# Designing a minibinder against phosphopantetheine adenylyltransferase

The target is bacterial phosphopantetheine adenylyltransferase, an enzyme of coenzyme A biosynthesis, and the binder is a 64-residue miniprotein. All structures and binding outcomes here are computed predictions, not measurements.

Target sequence: MKTALVPGSFDPITAGHVDIIKRAATLFDHVVVAVLTNSKKQPLFSTVERKELIRTSLEGVENVSVEAFDGLLMDIAKQKDAVAIVKGLRSVTDFEYEAAMSSMNQAIDPSIQTVFLQTDPALSFVSSSIVKEVAKYEALPENLVPPHVADALRAKFADK

Starting binder: DDDDYNKIYLYGEYEYEDGKKVVYIDFQPKSKSKKVLAKIEEMKKILAKIFSKNPNVKYEFSVQ

In the starting design, the binder's first strand runs along the target, forming backbone hydrogen bonds to target N105, K87 and S129. Binder Y9 and Y11 rest against target L73 and its neighbours, while the binder's helix covers target Y97, M104 and I108. Binder D4, K7, K21 and K30 form salt bridges with target K78, D109, D94 and D75, respectively.

Each mutant carries replacements in the binder and is compared with the incumbent, the best design so far.

## 1. Binder positions 8, 14, 21 and 28

The verdict on I8->Y + Y14->N + K21->R + Q28->W is reduced predicted binding. In the incumbent, binder Y14 lies against target D94 and Y97, and binder Q28 hydrogen-bonds to the backbone of target L73. Asparagine offers less surface than tyrosine, and tryptophan may be too bulky at 28. The mutant has no reliable pose, so these are only guesses, and the starting design stays.

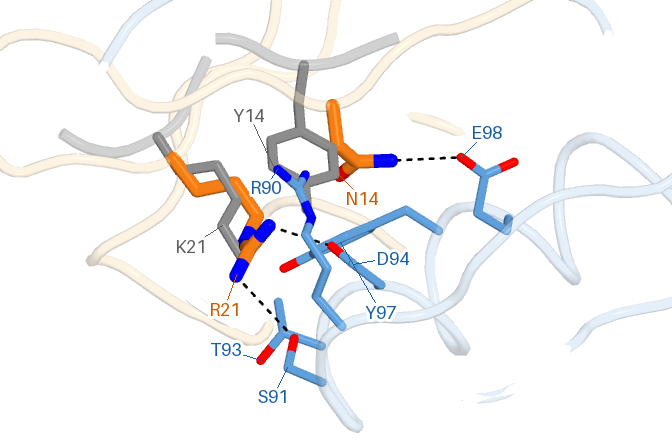
Binder Y14->N and K21->R near target D94 and Y97, with old side chains gray, new ones orange and target residues blue. Here and below, any dashes link polar atoms that lie close in one sampled model; the text counts only contacts that most of the models share.

## 2. Binder positions 10, 13, 17 and 63

We try L10->F + E13->K + E17->Q + V63->A, and predicted binding drops sharply. The mutant cannot be placed with confidence. In the incumbent, binder L10 meets target M101 and M104, and binder E13 hydrogen-bonds to target S9; the other two positions make no lasting contact. Reversing the charge at 13 is a plausible cause, though it is not isolated.

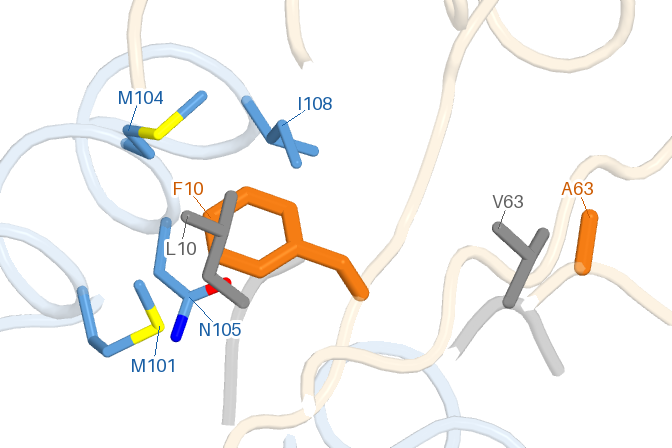
Binder L10->F and V63->A, with target M101, M104, N105 and I108.

## 3. Binder positions 12, 17 and 51

The binder bearing G12->L + E17->A + F51->D is predicted to fall far short of the incumbent. No dependable pose emerges. Binder G12 lies close enough for a backbone hydrogen bond to target K87, so leucine may not fit. Aspartate at 51 also puts a charge where a ring rested on target Y97.

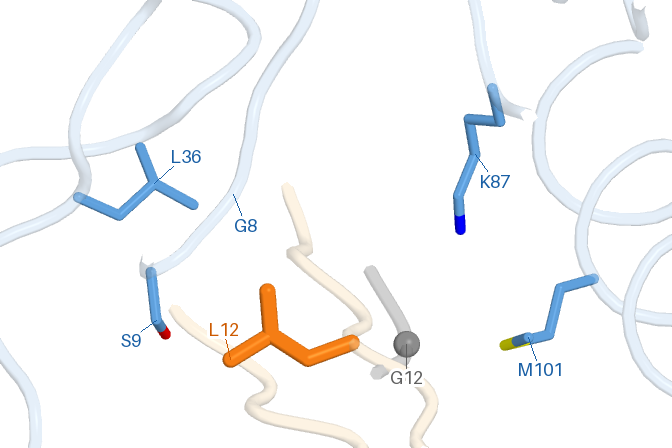
Binder G12->L, laid onto the earlier design's pose, with target G8, S9, K87 and M101.

## 4. Binder positions 12, 14 and 46

Consider G12->S + Y14->M + I46->Q. Relative to the incumbent, predicted affinity is raised. Binder S12 keeps the backbone bond to target K87, adds hydrogen bonds to K87 and E98, and touches M101. A small hydroxyl seems well suited to this close, partly polar spot.

Binder M14 retains target D94 and Y97, reaches E98 and gains a backbone bond to R90, while binder Q46 still meets target M104. Binder E15 also picks up a hydrogen bond to target S129, although binder Y11 and Y16 each lose one. All three replacements are carried forward.

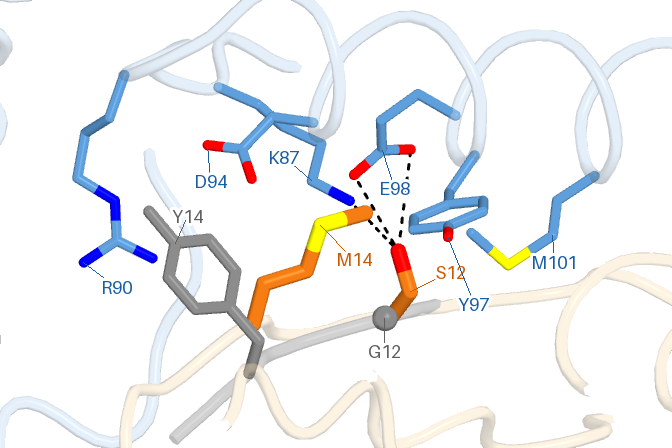
Binder Y14->M and G12->S among target K87, R90, Y97, E98 and M101.

## 5. Binder positions 14, 21 and 43

Between the incumbent and M14->Y + K21->R + M43->R, neither is predicted to be the better binder. Binder Y14 adds hydrogen bonds to target D94 and E98, and binder R43 adds one to the backbone of target M104. Binder R21 keeps the salt bridge to target D94 but trades packing against T93 and Y97 for a bond to S91. Extra hydrogen bonds need not pay, perhaps because polar groups must shed water to form them. The incumbent stays.

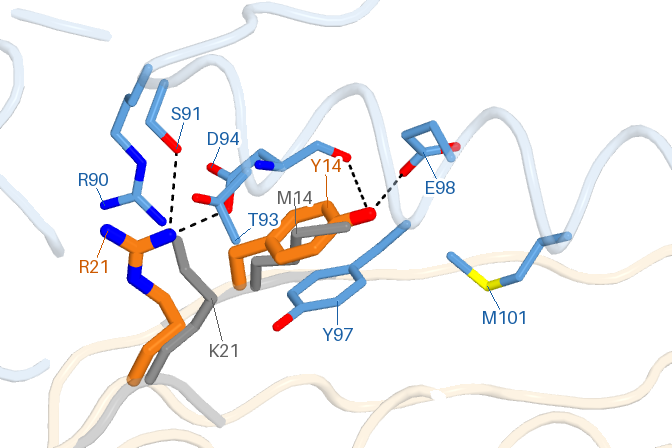
Binder M14->Y and K21->R near target S91, D94, Y97 and E98.

## 6. Binder positions 12, 14, 46 and 48

The verdict on S12->G + M14->Y + Q46->I + A48->S is weaker predicted binding. Glycine gives up the serine's contacts with target K87, E98 and M101, leaving only the backbone bond, and position 14 loses its bond to target R90. Position 46 still meets target M104, and 48 makes no steady contact. Since mutant 5 tolerates tyrosine at 14, the missing serine is the likeliest cause.

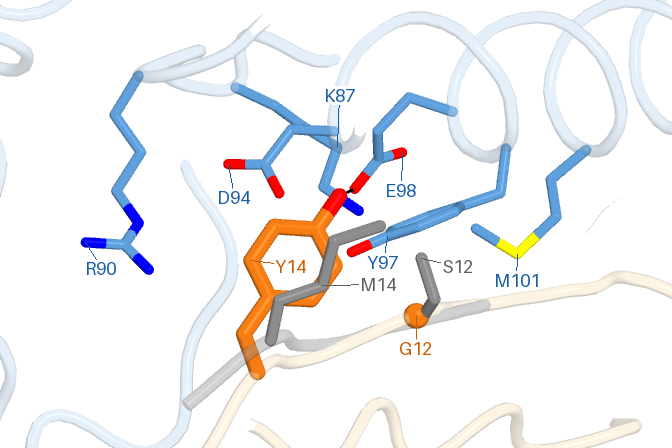
Binder M14->Y and S12->G with target K87, R90, E98 and M101.

## 7. Binder positions 11, 17, 30 and 51

With Y11->F + E17->W + K30->E + F51->G, modelled binding falls steeply. The pose is too uncertain to read. The replacements strip the hydroxyl from binder Y11, remove the ring that meets target Y97, and take away the salt-bridge partners of target K41 and D75. Binder E30 could even repel target D75, but the blame cannot be divided.

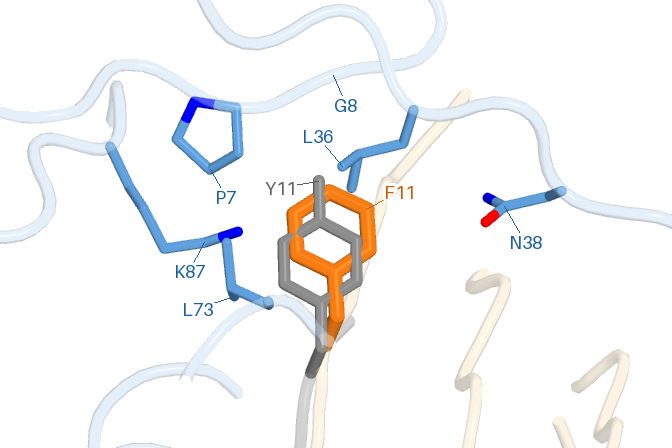
Binder Y11->F beside target P7, L36 and L73.

## 8. Binder positions 8, 30, 33 and 39

The binder bearing I8->L + K30->P + S33->T + K39->L is predicted to perform like the incumbent. Binder L8 and M43 gain contact with target I108, while 33 and 39 stay out of the interface. Proline at 30 gives up the salt bridge to target D75 but also removes a positive charge near target K78. Gains and losses may cancel, and nothing is carried forward.

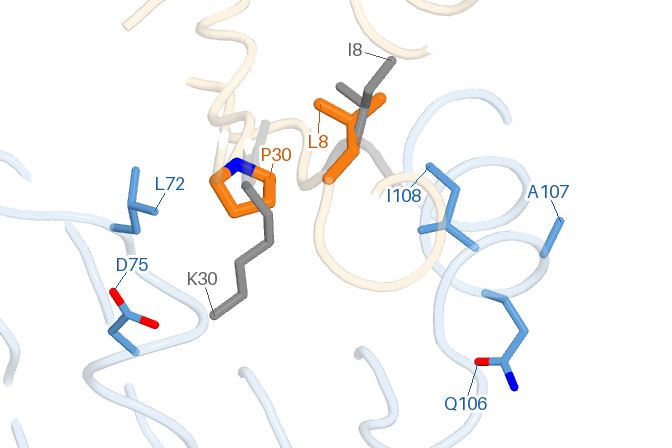
Binder I8->L and K30->P, with target L72, D75 and I108.

## 9. Binder positions 7, 28 and 43

Consider K7->D + Q28->I + M43->I. Predicted affinity is greatly lowered. There is no trustworthy pose to inspect. Isoleucine's side chain cannot hydrogen-bond to the backbone of target L73 as glutamine's can, and at 43 it has less reach toward target M104. Binder K7 only grazes target A107 in this incumbent, so its part is unclear.

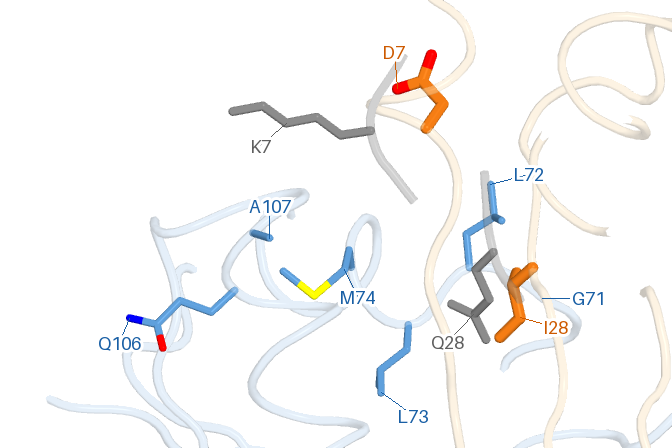
Binder Q28->I and K7->D, with target L72, L73 and A107.

## 10. Binder position 29

Of the incumbent and P29->A, the better predicted binder is the mutant. Both residues merely brush target L72. Elsewhere, binder M43 gains contact with target I108 and binder Y24 loses contact with target K41. These contacts do not explain the gain, though removing proline may let the loop settle differently. This mutant becomes the incumbent.

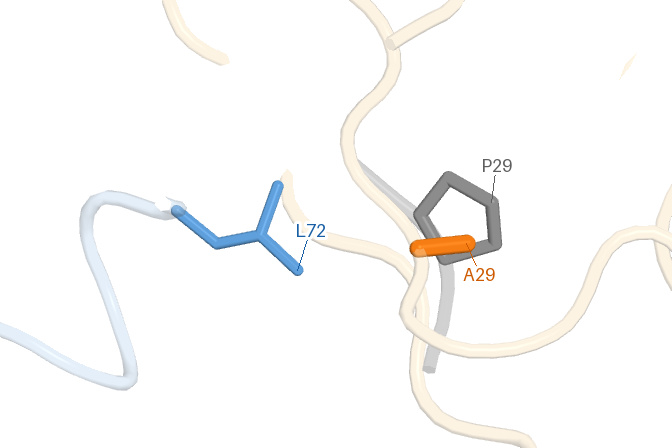
Binder P29->A next to target L72.

## 11. Binder positions 4, 10 and 51

The verdict on D4->N + L10->I + F51->Y is essentially unchanged predicted binding. Binder I10 still meets target M101 and M104 and keeps the backbone bond to N105, and binder Y51 still rests on target Y97. Binder N4 loses the salt bridge to target K78, while binder E15 gains one to target K41. Similar side chains appear acceptable at 10 and 51, but the incumbent stays.

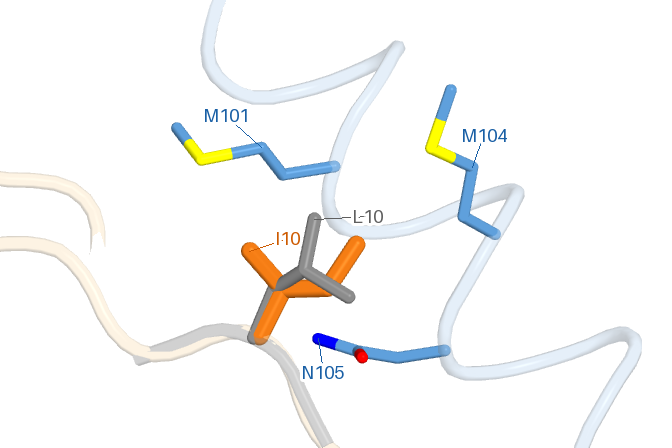
Binder L10->I against target M101, M104 and N105.

## 12. Binder positions 16, 21, 25 and 50

We try Y16->D + K21->L + I25->V + I50->L, and predicted binding rises. Binder Y16 only leaned on target R90 and I130. Aspartate keeps the I130 contact, pairs its charge with R90 and hydrogen-bonds to S127. Binder L21 exchanges polar bonds to target S91 and D94 for nonpolar contact with Y97, while binder V25 and L50 preserve contacts with target M101 and Y97.

Binder M14 and E15 lose their bonds to target R90 and S127, the very partners that binder D16 takes up. The better chemical match at 16 and 21 may explain the gain, though neither is tested alone. All four replacements are carried forward.

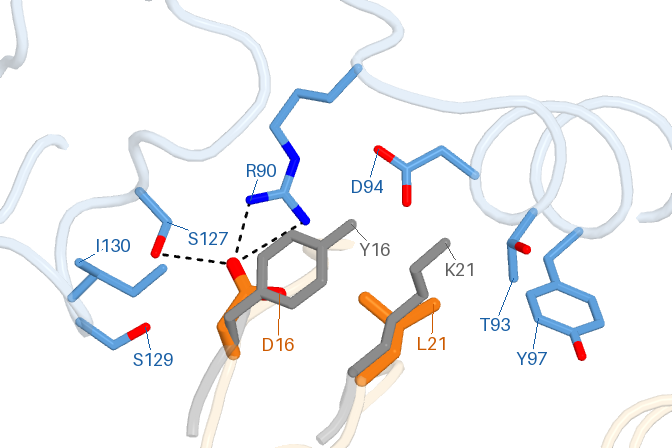
Binder Y16->D and K21->L near target R90, Y97, S127 and I130.

## 13. Binder position 34

The binder bearing K34->P is predicted to match the incumbent. Neither residue makes steady contact with the target, and proline is often tolerated at the start of a helix, where this one sits. Lysine is retained.

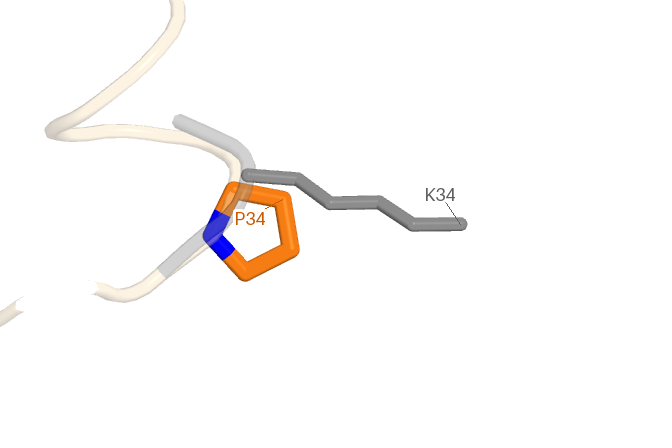
Binder K34->P, with no target residue close enough to be drawn.

## 14. Binder position 50

Consider L50->Y. Relative to the incumbent, predicted affinity is lowered. Tyrosine still meets target Y97 and also reaches A100. However, binder M14, Q46 and L47 lose contact with target D94, M104 and M101, respectively. The larger ring may prop the binder away from the target's helix, so leucine stays.

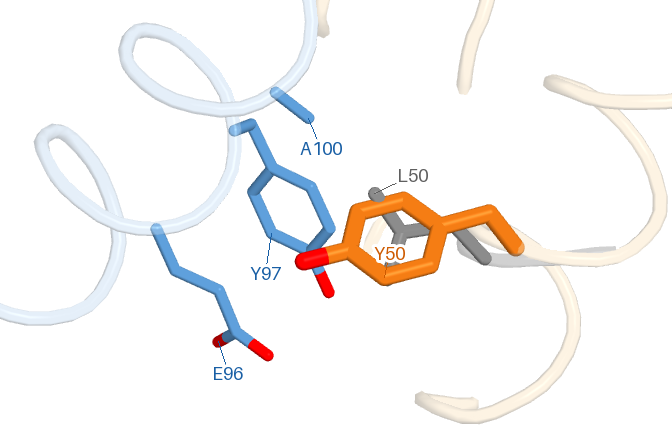
Binder L50->Y beside target E96, Y97 and A100.

## 15. Binder positions 7, 10, 12 and 30

Of the incumbent and K7->S + L10->F + S12->G + K30->N, the incumbent is predicted to bind far better. The mutant loses the salt bridges from binder K7 to target D109 and from binder K30 to target D75, along with the side-chain bonds of binder S12. Binder F10 keeps leucine's contacts, but binder V25 and L47 slip off target M101. The losses probably add up, and the one at 12 echoes mutant 6.

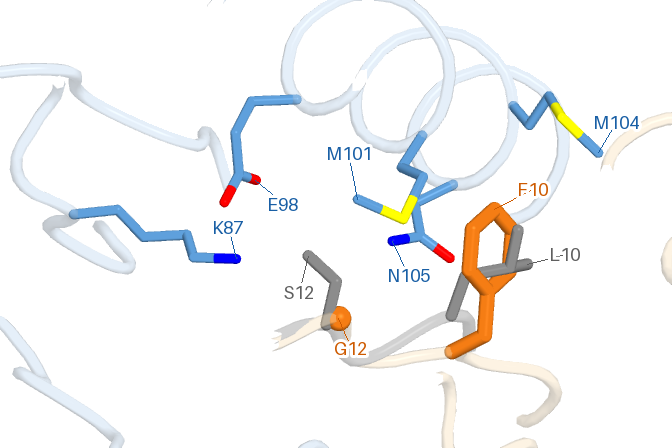
Binder L10->F and S12->G with target K87, E98, M101 and M104.

## 16. Binder positions 10, 25, 28 and 29

The verdict on L10->Q + V25->M + Q28->I + A29->F is much weaker predicted binding. The mutant finds no convincing placement. Glutamine at 10 would bring a polar group against target M101 and M104, and the larger residues at 25 and 29 may crowd the interface. Binder Q28 is also lost, as in mutants 1 and 9, though never on its own.

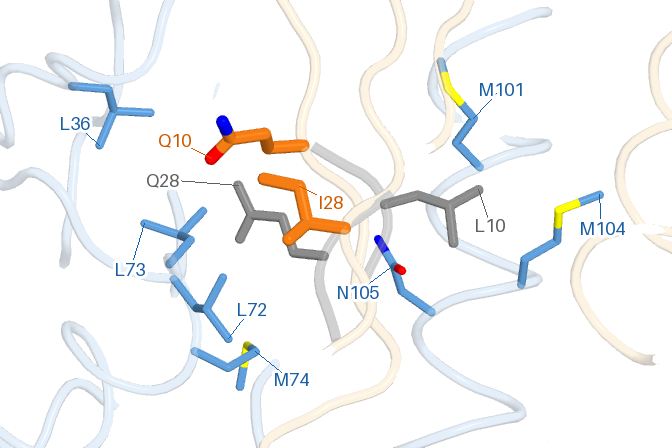
Binder L10->Q and Q28->I, laid onto the earlier design's pose, with target L72, L73, M101 and M104.

## 17. Binder positions 4, 15 and 57

With D4->N + E15->K + V57->A, modelled binding drops. Binder E15 hydrogen-bonds to both the backbone and side chain of target S129. Lysine loses those bonds and brings a positive charge close to target K41. Binder A57 still touches target Y97, and mutant 11 tolerates the lost salt bridge at 4, so the charge reversal is the leading suspect.

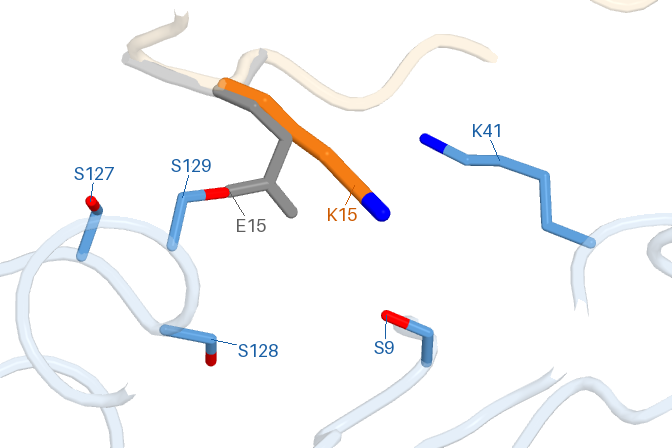
Binder E15->K near target K41, S127, S128 and S129.

## 18. Binder positions 13, 15 and 24

The binder bearing E13->H + E15->Q + Y24->Q is predicted to underperform the incumbent by a wide margin. Binder H13 and Q15 only skim target S9 and S129, losing the glutamates' hydrogen bonds. Binder Q24 gives up the ring's contact with target K41, and binder Q64 loses its packing against target N38 and L72. Even the similarly shaped glutamine does not stand in for glutamate here, which suggests that the negative charge matters.

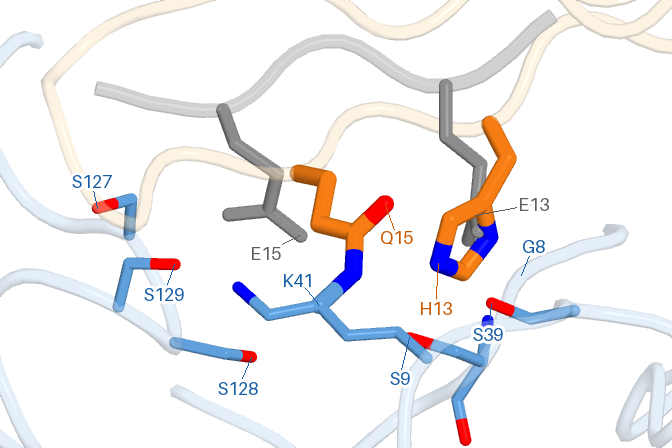
Binder E13->H and E15->Q near target G8, S9, K41 and S129.

## 19. Binder positions 4, 15 and 21

Consider D4->W + E15->S + L21->H. Predicted affinity is sharply lowered. The pose is unreliable, so we reason from the incumbent. Tryptophan cannot form a salt bridge with target K78, serine is probably too short to reach target S129, and histidine is a more polar partner for target Y97. No single cause can be separated.

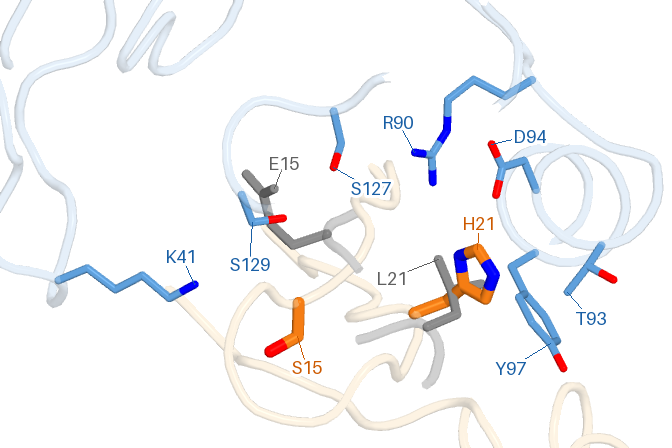
Binder L21->H and E15->S, laid onto the earlier design's pose, with target K41, Y97 and S129.

## The final design and what the target wants

The best design is mutant 12, which has a confidently modelled interface and is predicted to bind far better than the start. It carries G12->S + Y14->M + Y16->D + K21->L + I25->V + P29->A + I46->Q + I50->L.

Final binder: DDDDYNKIYLYSEMEDEDGKLVVYVDFQAKSKSKKVLAKIEEMKKQLAKLFSKNPNVKYEFSVQ

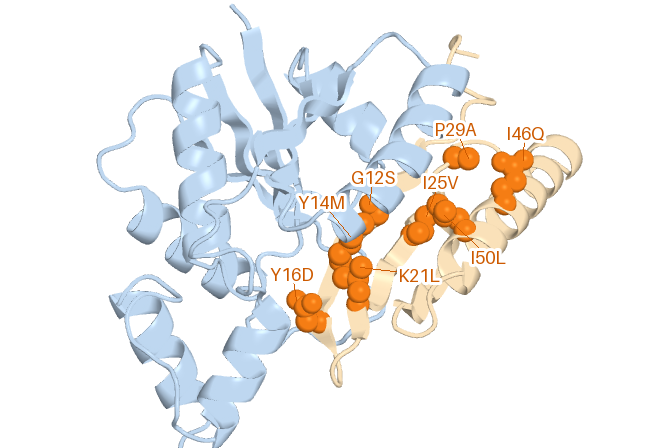
The whole final complex, with the target pale blue, the binder pale orange and side chains that differ from the start as orange spheres.

The predictions favor a first strand that hydrogen-bonds through its backbone to target N105 and K87, with aromatic rings at binder 9 and 11 beside target L73 and an aliphatic residue at 10. At binder 12 they favor serine, small yet able to bond to target K87 and E98, while 14 accepts methionine or tyrosine. Acidic residues at binder 13, 15 and 16 suit target S9, S129, S127 and R90.

Against target Y97, M101 and M104, the favored surface is mostly nonpolar, with moderate side chains at binder 21, 25, 47 and 50 and a ring at 51. Nearer the edge, the better designs keep binder K7 and Q28, and alanine is preferred to proline at 29.

The predictions argue against removing or reversing the charges at binder 13 and 15, glycine or leucine at 12, a polar side chain at 10, tyrosine at 50 and stripping the ring from 51. Only the preferences at 29 and 50 rest on single replacements; the others are inferred from contacts and from changes made together.